Mutations in a minibinder against a bacterial peroxiredoxin

Target, a bacterial peroxiredoxin or one domain of it: METDKKGLSIIFHSGSYDRMYHGFSIVLVALALGREVRCFFTYWALQYLVKGKSVFQLNEEGQIHRKLLEDHMKKGHIQEISEILTQAKAMGAKFYVCTNSMGLLNISRDELVNEVDKSMGLTTFLAETGHDQILFI

Starting binder, 79 residues: SLIRELERAFRRARRELNEIDFNELQGDMREIIRYVFKKAEEMARRGDDDDEEEIRRLIIILRALIRMLRRQKERQRRQ

Structure prediction before any mutation:
Amino acid sequence: METDKKGLSIIFHSGSYDRMYHGFSIVLVALALGREVRCFFTYWALQYLVKGKSVFQLNEEGQIHRKLLEDHMKKGHIQEISEILTQAKAMGAKFYVCTNSMGLLNISRDELVNEVDKSMGLTTFLAETGHDQILFI
Amino acid sequence: SLIRELERAFRRARRELNEIDFNELQGDMREIIRYVFKKAEEMARRGDDDDEEEIRRLIIILRALIRMLRRQKERQRRQ
Repeated sequence: METDKKGLSIIFHSGSYDRMYHGFSIVLVALALGREVRCFFTYWALQYLVKGKSVFQLNEEGQIHRKLLEDHMKKGHIQEISEILTQAKAMGAKFYVCTNSMGLLNISRDELVNEVDKSMGLTTFLAETGHDQILFI
Repeated sequence: SLIRELERAFRRARRELNEIDFNELQGDMREIIRYVFKKAEEMARRGDDDDEEEIRRLIIILRALIRMLRRQKERQRRQ
């Protein structure tokens, strides 16, 4: 039954577009399977939540494949992260942001997209998700 | 009823899916759609009274898929 399904908590740390994109694929799949999904955005991943900011950054590994990814984005085979964020939220995902990461990057809540449910510390996040399966991306 | 809402959301989602090239969707999204549509058919067959919260969750997912499929249609038209 739905109450027996283990929640999924995902800590997003990476600023690399390919990792963020696949991380959101995991979010959407978990939601489709009926699991509760809580996302905790930290460090470089936080930039994807800034209003009006278009982000396409790749880490060293991703840069090797930049042209491939850009070509697929032009063809519409890869959705923009902002669209996937809206989709995941519409499917029931909870979006939390790390207060320490906001301070590190000098980002206030009013600069973040409305899909963000609340900000919290890592301690609070882990306390609230103690029974979840946890992934770090 | 929830089952009628589910059936309505499912029919609308199927209509939107038929208006796009399914094979141009990212592979994980194709698998999500297959799973959700199969689940919706199964829940509609079983009826109202057994899985109310699961039905509500599935309706939410189908409505979100409808929005995504409409964006995909617009994207494919620009190509």

The site combined a hydrophobic patch on the target (Leu28, Val29, Ala32, Leu33, Ala90, Met91) with a polar edge (Glu83, Gln87). Binder helix 2 lay against target residues 28 to 33, and helix 3 mainly against target residues 83 to 91. All structures and outcomes here were computed from models of the interface, and none was measured. Each trial mutated the running best, initially the starting binder, and mutations were carried forward only where stated.

In trial 1, introducing I32V+A64G decreased predicted affinity. Binder Ile32 had rested on target Leu28, Val29 and Ala32, and binder Ala64 on target Ala90 and Met91. The variant could not be placed reliably. Both mutations removed hydrophobic surface, and glycine may also have loosened helix 3.

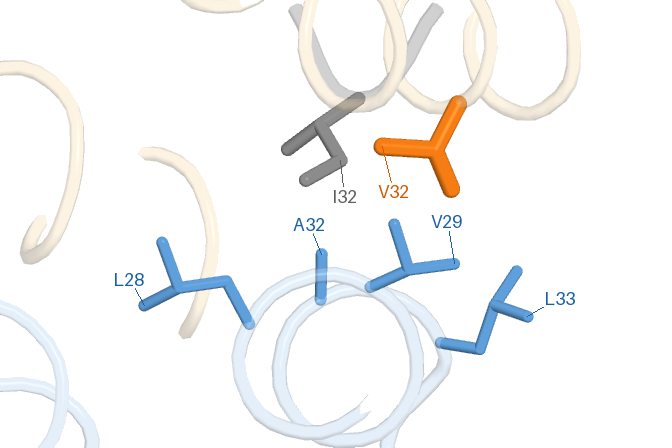
I32V beside target Leu28, Val29, Ala32 and Leu33, with the old side chain gray, the new one orange and target residues blue. In every panel, a dashed line is a polar contact in that particular model; the text follows the consensus of the predictions, so the two can differ.

In trial 2, the modelled affinity of R57L+R75K came out behind the running best. Binder Arg57 had lain against target Gly34, while Arg75 formed a salt bridge with target Glu83. Leucine gives up the charge and lysine some reach, but without a dependable pose the cause stayed unclear.

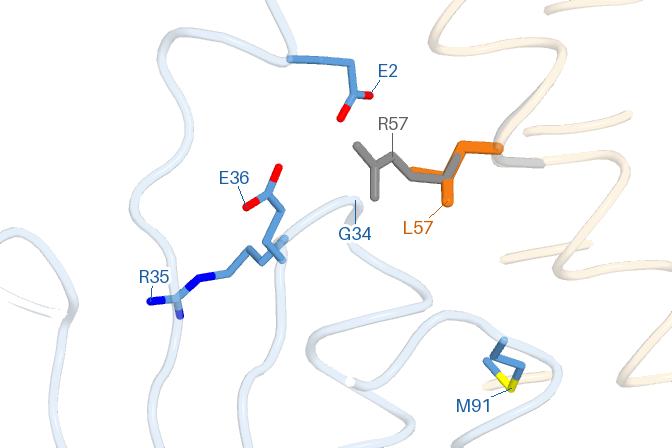
R57L laid onto the earlier design's pose, near target Gly34, Arg35 and Glu36.

In trial 3, the binder carrying D51N was computed to bind comparably to the running best. Its loop residue Asp51 had no lasting target contact, and asparagine only grazed target Glu2, so the lost charge apparently mattered little.

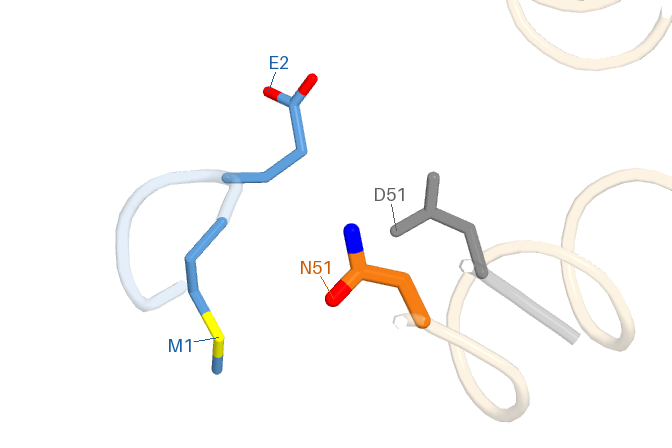
D51N near target Met1 and Glu2.

In trial 4, predicted engagement by Y35E+Q79V waned. Binder Tyr35 had covered target Ala32 and Leu33, whereas the binder's terminal Gln79 had no stable partner. No convincing complex emerged. A carboxylate facing nonpolar residues seems the likelier cause, although neither mutation was tested alone.

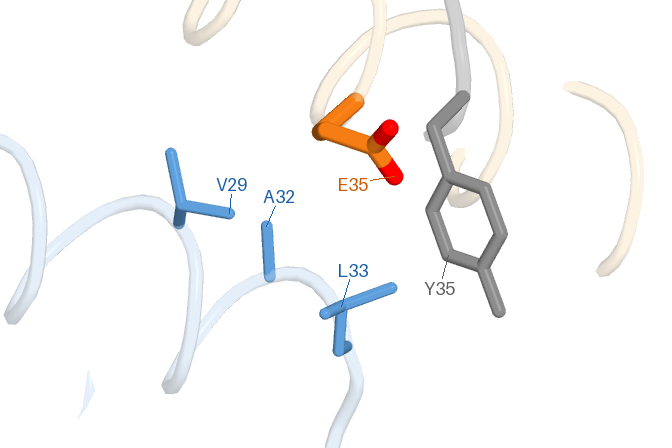
Y35E beside target Val29, Ala32 and Leu33.

In trial 5, introducing I32L+A64L lowered expected affinity. Both original residues had sat on the hydrophobic patch, and the variant's placement was uncertain. Leucine preserves their nonpolar character, which suggests a problem of shape: different branching at binder position 32, extra bulk at 64, or both.

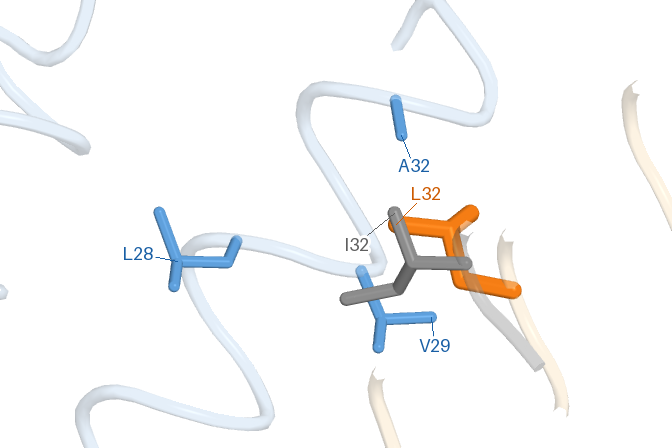
I32L beside target Leu28, Val29 and Ala32.

In trial 6, M68Y came out ahead in predicted affinity and became the running best. Like methionine, the tyrosine on helix 3 leaned on target Gln87, perhaps offering it a broader, more rigid surface. Binder Gln26 also shifted from target Tyr21 to target Gln79.

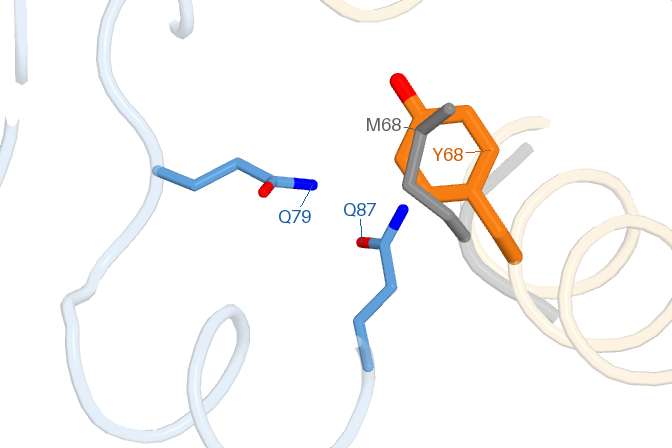
M68Y beside target Gln79 and Gln87.

In trial 7, the binder carrying D28H+I60R was computed to bind more favorably than the running best, and both mutations were kept. Binder position 28 traded a hydrogen bond to target Ser25 for packing against target Val29. Where Ile60 had touched target Met91, arginine reached target Gly92 and hydrogen-bonded to the backbone of target Lys89 and Ala90. Arginine suits the exposed carbonyls at a helix end, but either mutation could have supplied the gain.

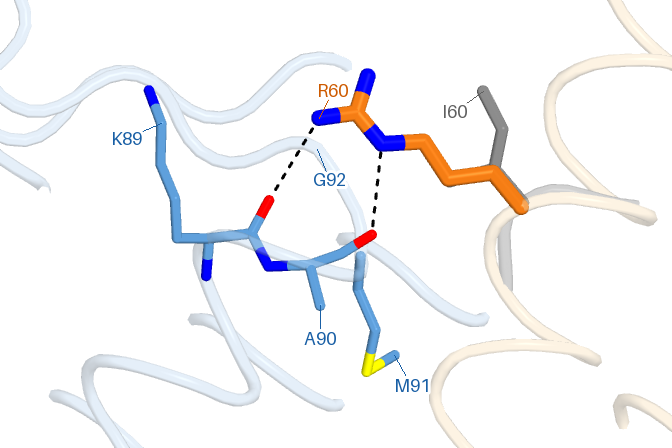
I60R beside target Lys89, Ala90, Met91 and Gly92.

In trial 8, modelled engagement by I61E+R75E fell sharply. Binder Ile61 had lightly touched target Leu31, Ala32 and Met91, and binder Arg75 had brushed target Lys75 and Gly76. No reliable pose remained. Such slight contacts hardly explain the loss, though burying a charge at position 61 could be costly.

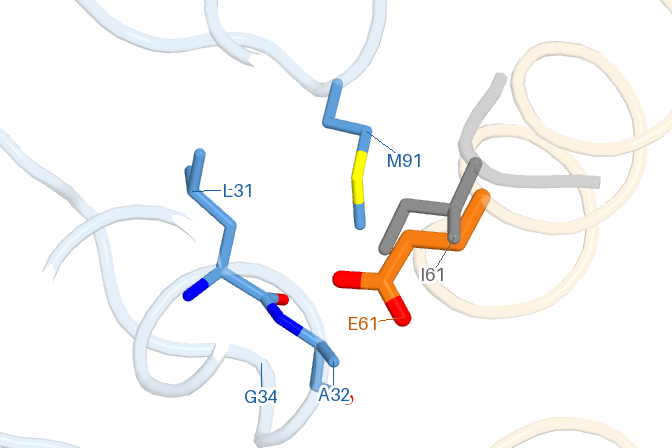
I61E beside target Leu31, Ala32, Gly34 and Met91.

In trial 9, introducing I32M+R57S greatly decreased predicted affinity. Binder Ile32 had occupied the hydrophobic patch, and Arg57 had met target Gly34 and paired with target Glu36. The variant could not be positioned with confidence. Flexible methionine may have fitted poorly, and serine cannot form that salt bridge.

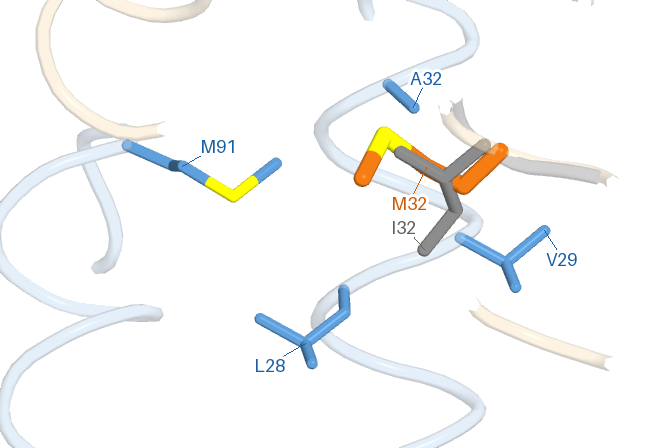
I32M laid onto the earlier design's pose, beside target Leu28, Val29, Ala32 and Met91.

In trial 10, the computed affinity of E24A came out even with the running best. Neither side chain at this loop position held on to the target. Binder His28 lost its contact with target Val29 at no evident cost.

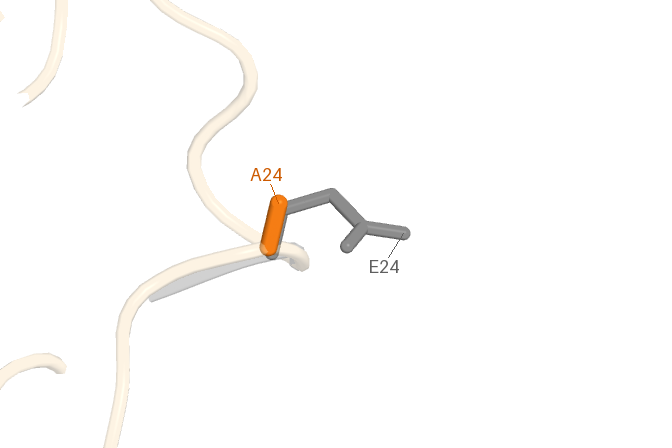
E24A, with no target residue close enough to be drawn.

In trial 11, E24A+M29N was predicted to bind more favorably and became the running best. Binder Met29 had simply rested against target Gln87, whereas asparagine hydrogen-bonded to target Gln79 and Gln87. Since E24A alone had been neutral, this pairing of amides probably drove the gain. Binder Arg57 also exchanged its salt bridge for a bond to the backbone of target Leu31, coming near the like-charged target Lys5. Binder Arg60 gave up its backbone bonds and settled against target Met91.

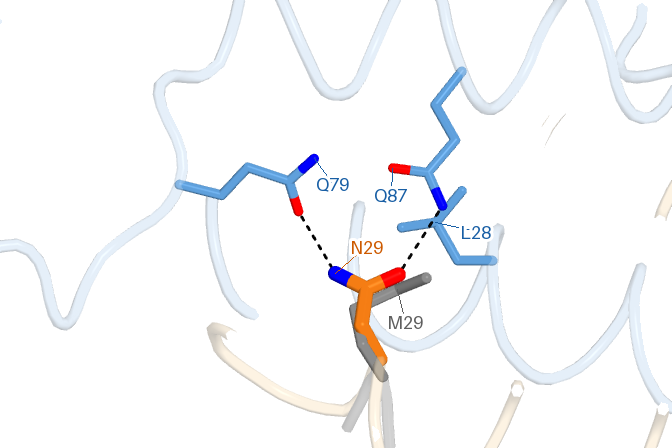
M29N beside target Leu28, Gln79 and Gln87.

In trial 12, expected engagement by K39R stayed essentially unchanged. The mutation preserved a positive charge on helix 2, and neither residue contacted the target consistently. Binder Arg60 picked up a contact with target Gly92 without clear benefit.

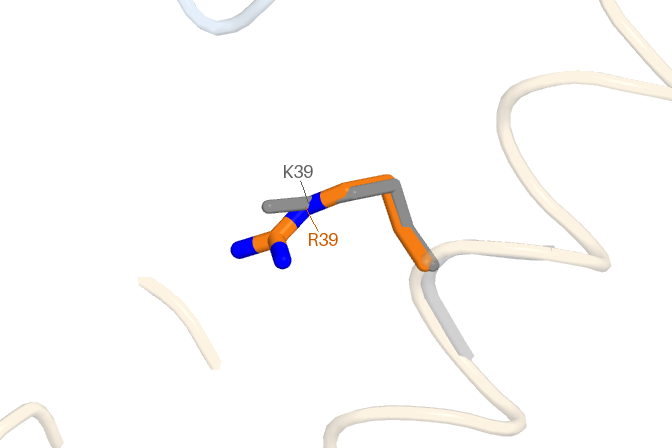
K39R, with no target residue near enough to be shown.

In trial 13, introducing I32R+R67E steeply reduced modelled affinity. Arginine at binder position 32 kept contact with target Leu28 but lost Val29 and Ala32, and Glu67 lost the original arginine's faint touch on target Ala90. The bond from binder Asn29 to target Gln79 also disappeared. A long, charged side chain on the hydrophobic patch plausibly disturbed its neighbors, though R67E may have contributed.

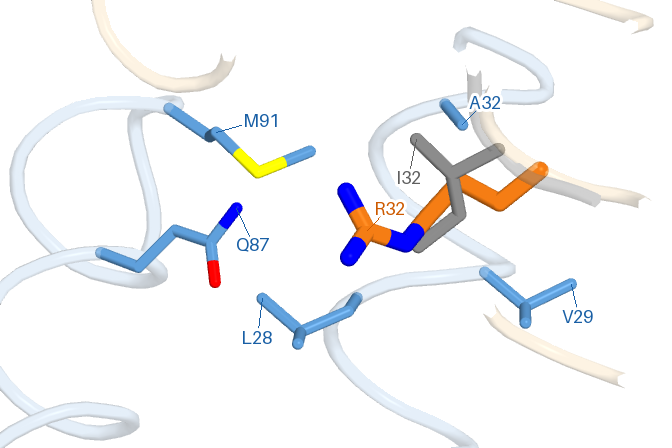
I32R beside target Leu28, Val29, Ala32, Gln87 and Met91.

In trial 14, S1G+Q26P came out level with the running best in predicted affinity. Binder position 1 stayed free of the target, and proline in the loop met target His77 and Gln79 as glutamine had, suggesting that the amide was dispensable. Binder His28 moved from target Val29 to Tyr21 and Ser25.

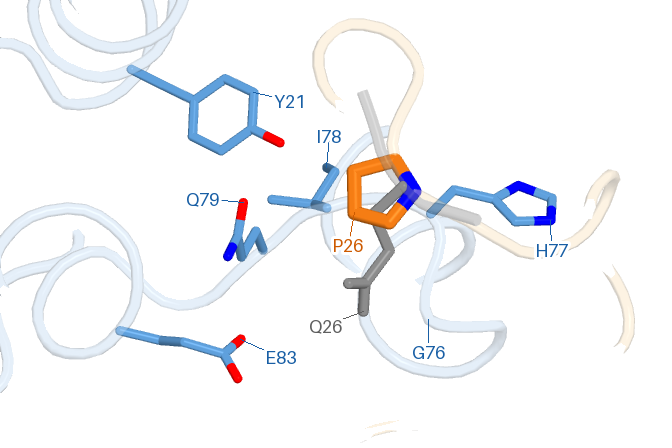
Q26P near target Tyr21, His77 and Gln79.

In trial 15, the binder carrying D51N+R57Q bound comparably to the running best in the models. Binder Arg57 had hydrogen-bonded to the backbone of target Leu31 and Ala32, while glutamine scarcely reached Leu31. Relief of repulsion from target Lys5, or the new bond from binder Asn51 to the backbone of target Met1, may have compensated.

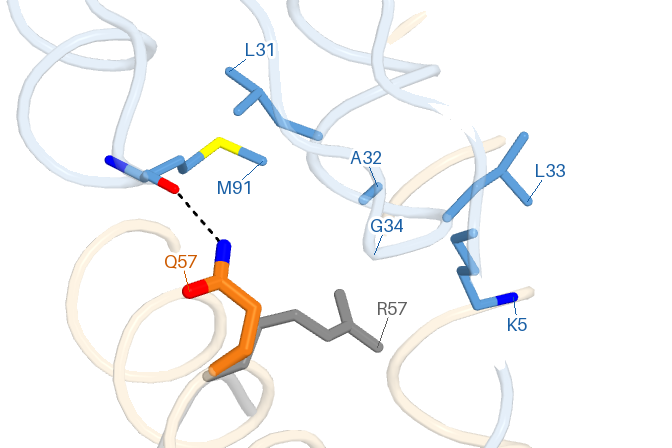
R57Q near target Lys5, Leu31, Ala32 and Gly34.

In trial 16, predicted engagement by I32V+Y35H intensified, and the pair was carried forward. Valine retained isoleucine's contacts with target Leu28, Val29 and Ala32. Histidine covered target Ala32 and Leu33 as tyrosine had, and added a hydrogen bond to the Ala32 backbone. Binder His28 moved to target Tyr21 and Ser25, as it had in neutral trials. The new backbone bond is a plausible source of the gain, and the tolerance of valine hints that A64G was the trouble in trial 1, although neither mutation was isolated.

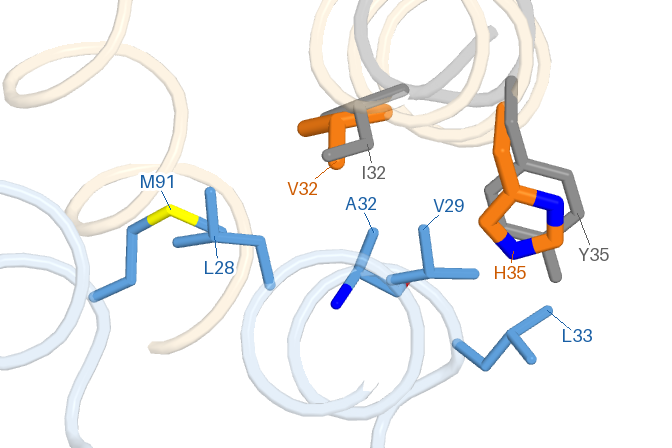
I32V+Y35H beside target Leu28, Val29, Ala32 and Leu33.

In trial 17, introducing N29S+R71K greatly decreased computed affinity. Serine only skimmed target Gln79, losing asparagine's bonds to both target glutamines, and lysine lost the salt bridge from binder Arg71 to target Glu83. Both replacements kept the general chemistry but may have been too short.

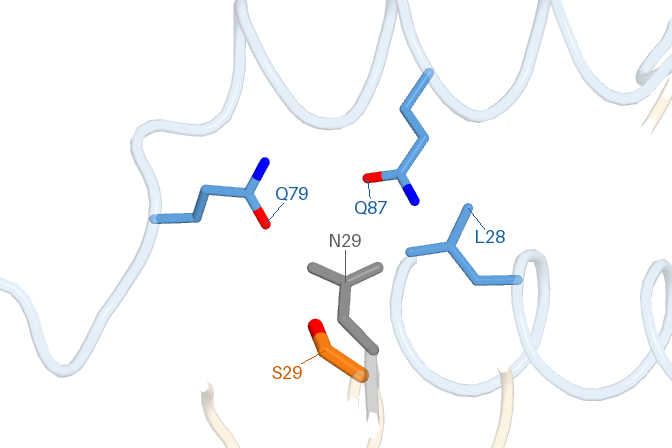
N29S beside target Leu28, Gln79 and Gln87.

In trial 18, the predicted affinity of N29M+E31Q came out far behind the running best. Restoring methionine replaced the hydrogen bonds to target Gln79 and Gln87 with glancing contacts, while binder position 31 lost only a marginal touch on target Val29. Together with trial 11, this pointed to binder Asn29 as an anchor.

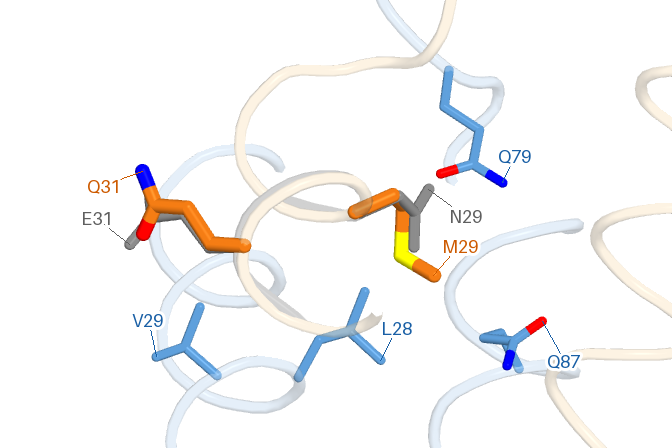
N29M+E31Q beside target Leu28, Val29, Gln79 and Gln87.

In trial 19, the binder carrying Q26P+I61T was computed to bind less favorably than the running best. Proline still met target Gln79 and threonine still met target Met91, but binder His35 and Arg57 lost their bonds to the target backbone. As Q26P had been tolerated earlier, the smaller, more polar residue at position 61 seems the likelier cause.

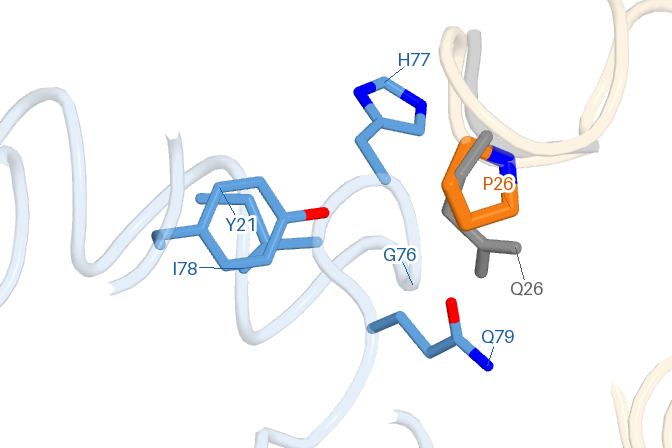
Q26P near target Tyr21, His77, Ile78 and Gln79.

The best design came from trial 16 and carried E24A+D28H+M29N+I32V+Y35H+I60R+M68Y. It was predicted to bind far better than the start, with a confidently modelled interface.

Final sequence: SLIRELERAFRRARRELNEIDFNALQGHNREVIRHVFKKAEEMARRGDDDDEEEIRRLIRILRALIRYLRRQKERQRRQ

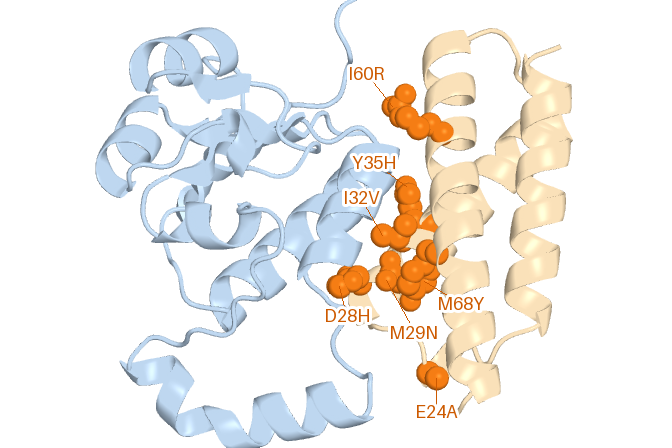
The final complex, with the target pale blue, the binder pale orange and side chains that differ from the start as orange spheres.

Against this target, the predictions favored a compact nonpolar center ringed by hydrogen bonds. On binder helix 2, that meant valine or isoleucine at 32 for target Leu28, Val29 and Ala32, and asparagine at 29 to bridge target Gln79 and Gln87. Histidines that could both pack and hydrogen-bond suited position 35, at target Ala32, and position 28, at target Ser25. On helix 3, the favored design had isoleucine at 61 and alanine at 64 against target Met91 and Ala90, with arginine at 60 alongside, and arginines at 71 and 75 for target Glu83. Binder Arg57 bonded to the target backbone but appeared replaceable by glutamine, and Tyr68 helped despite having no steady contact in the final model. Mostly on the evidence of paired mutations, the predictions disfavored charge at binder positions 32, 35 and 61, threonine at 61, glycine or leucine at 64, and serine or methionine at 29.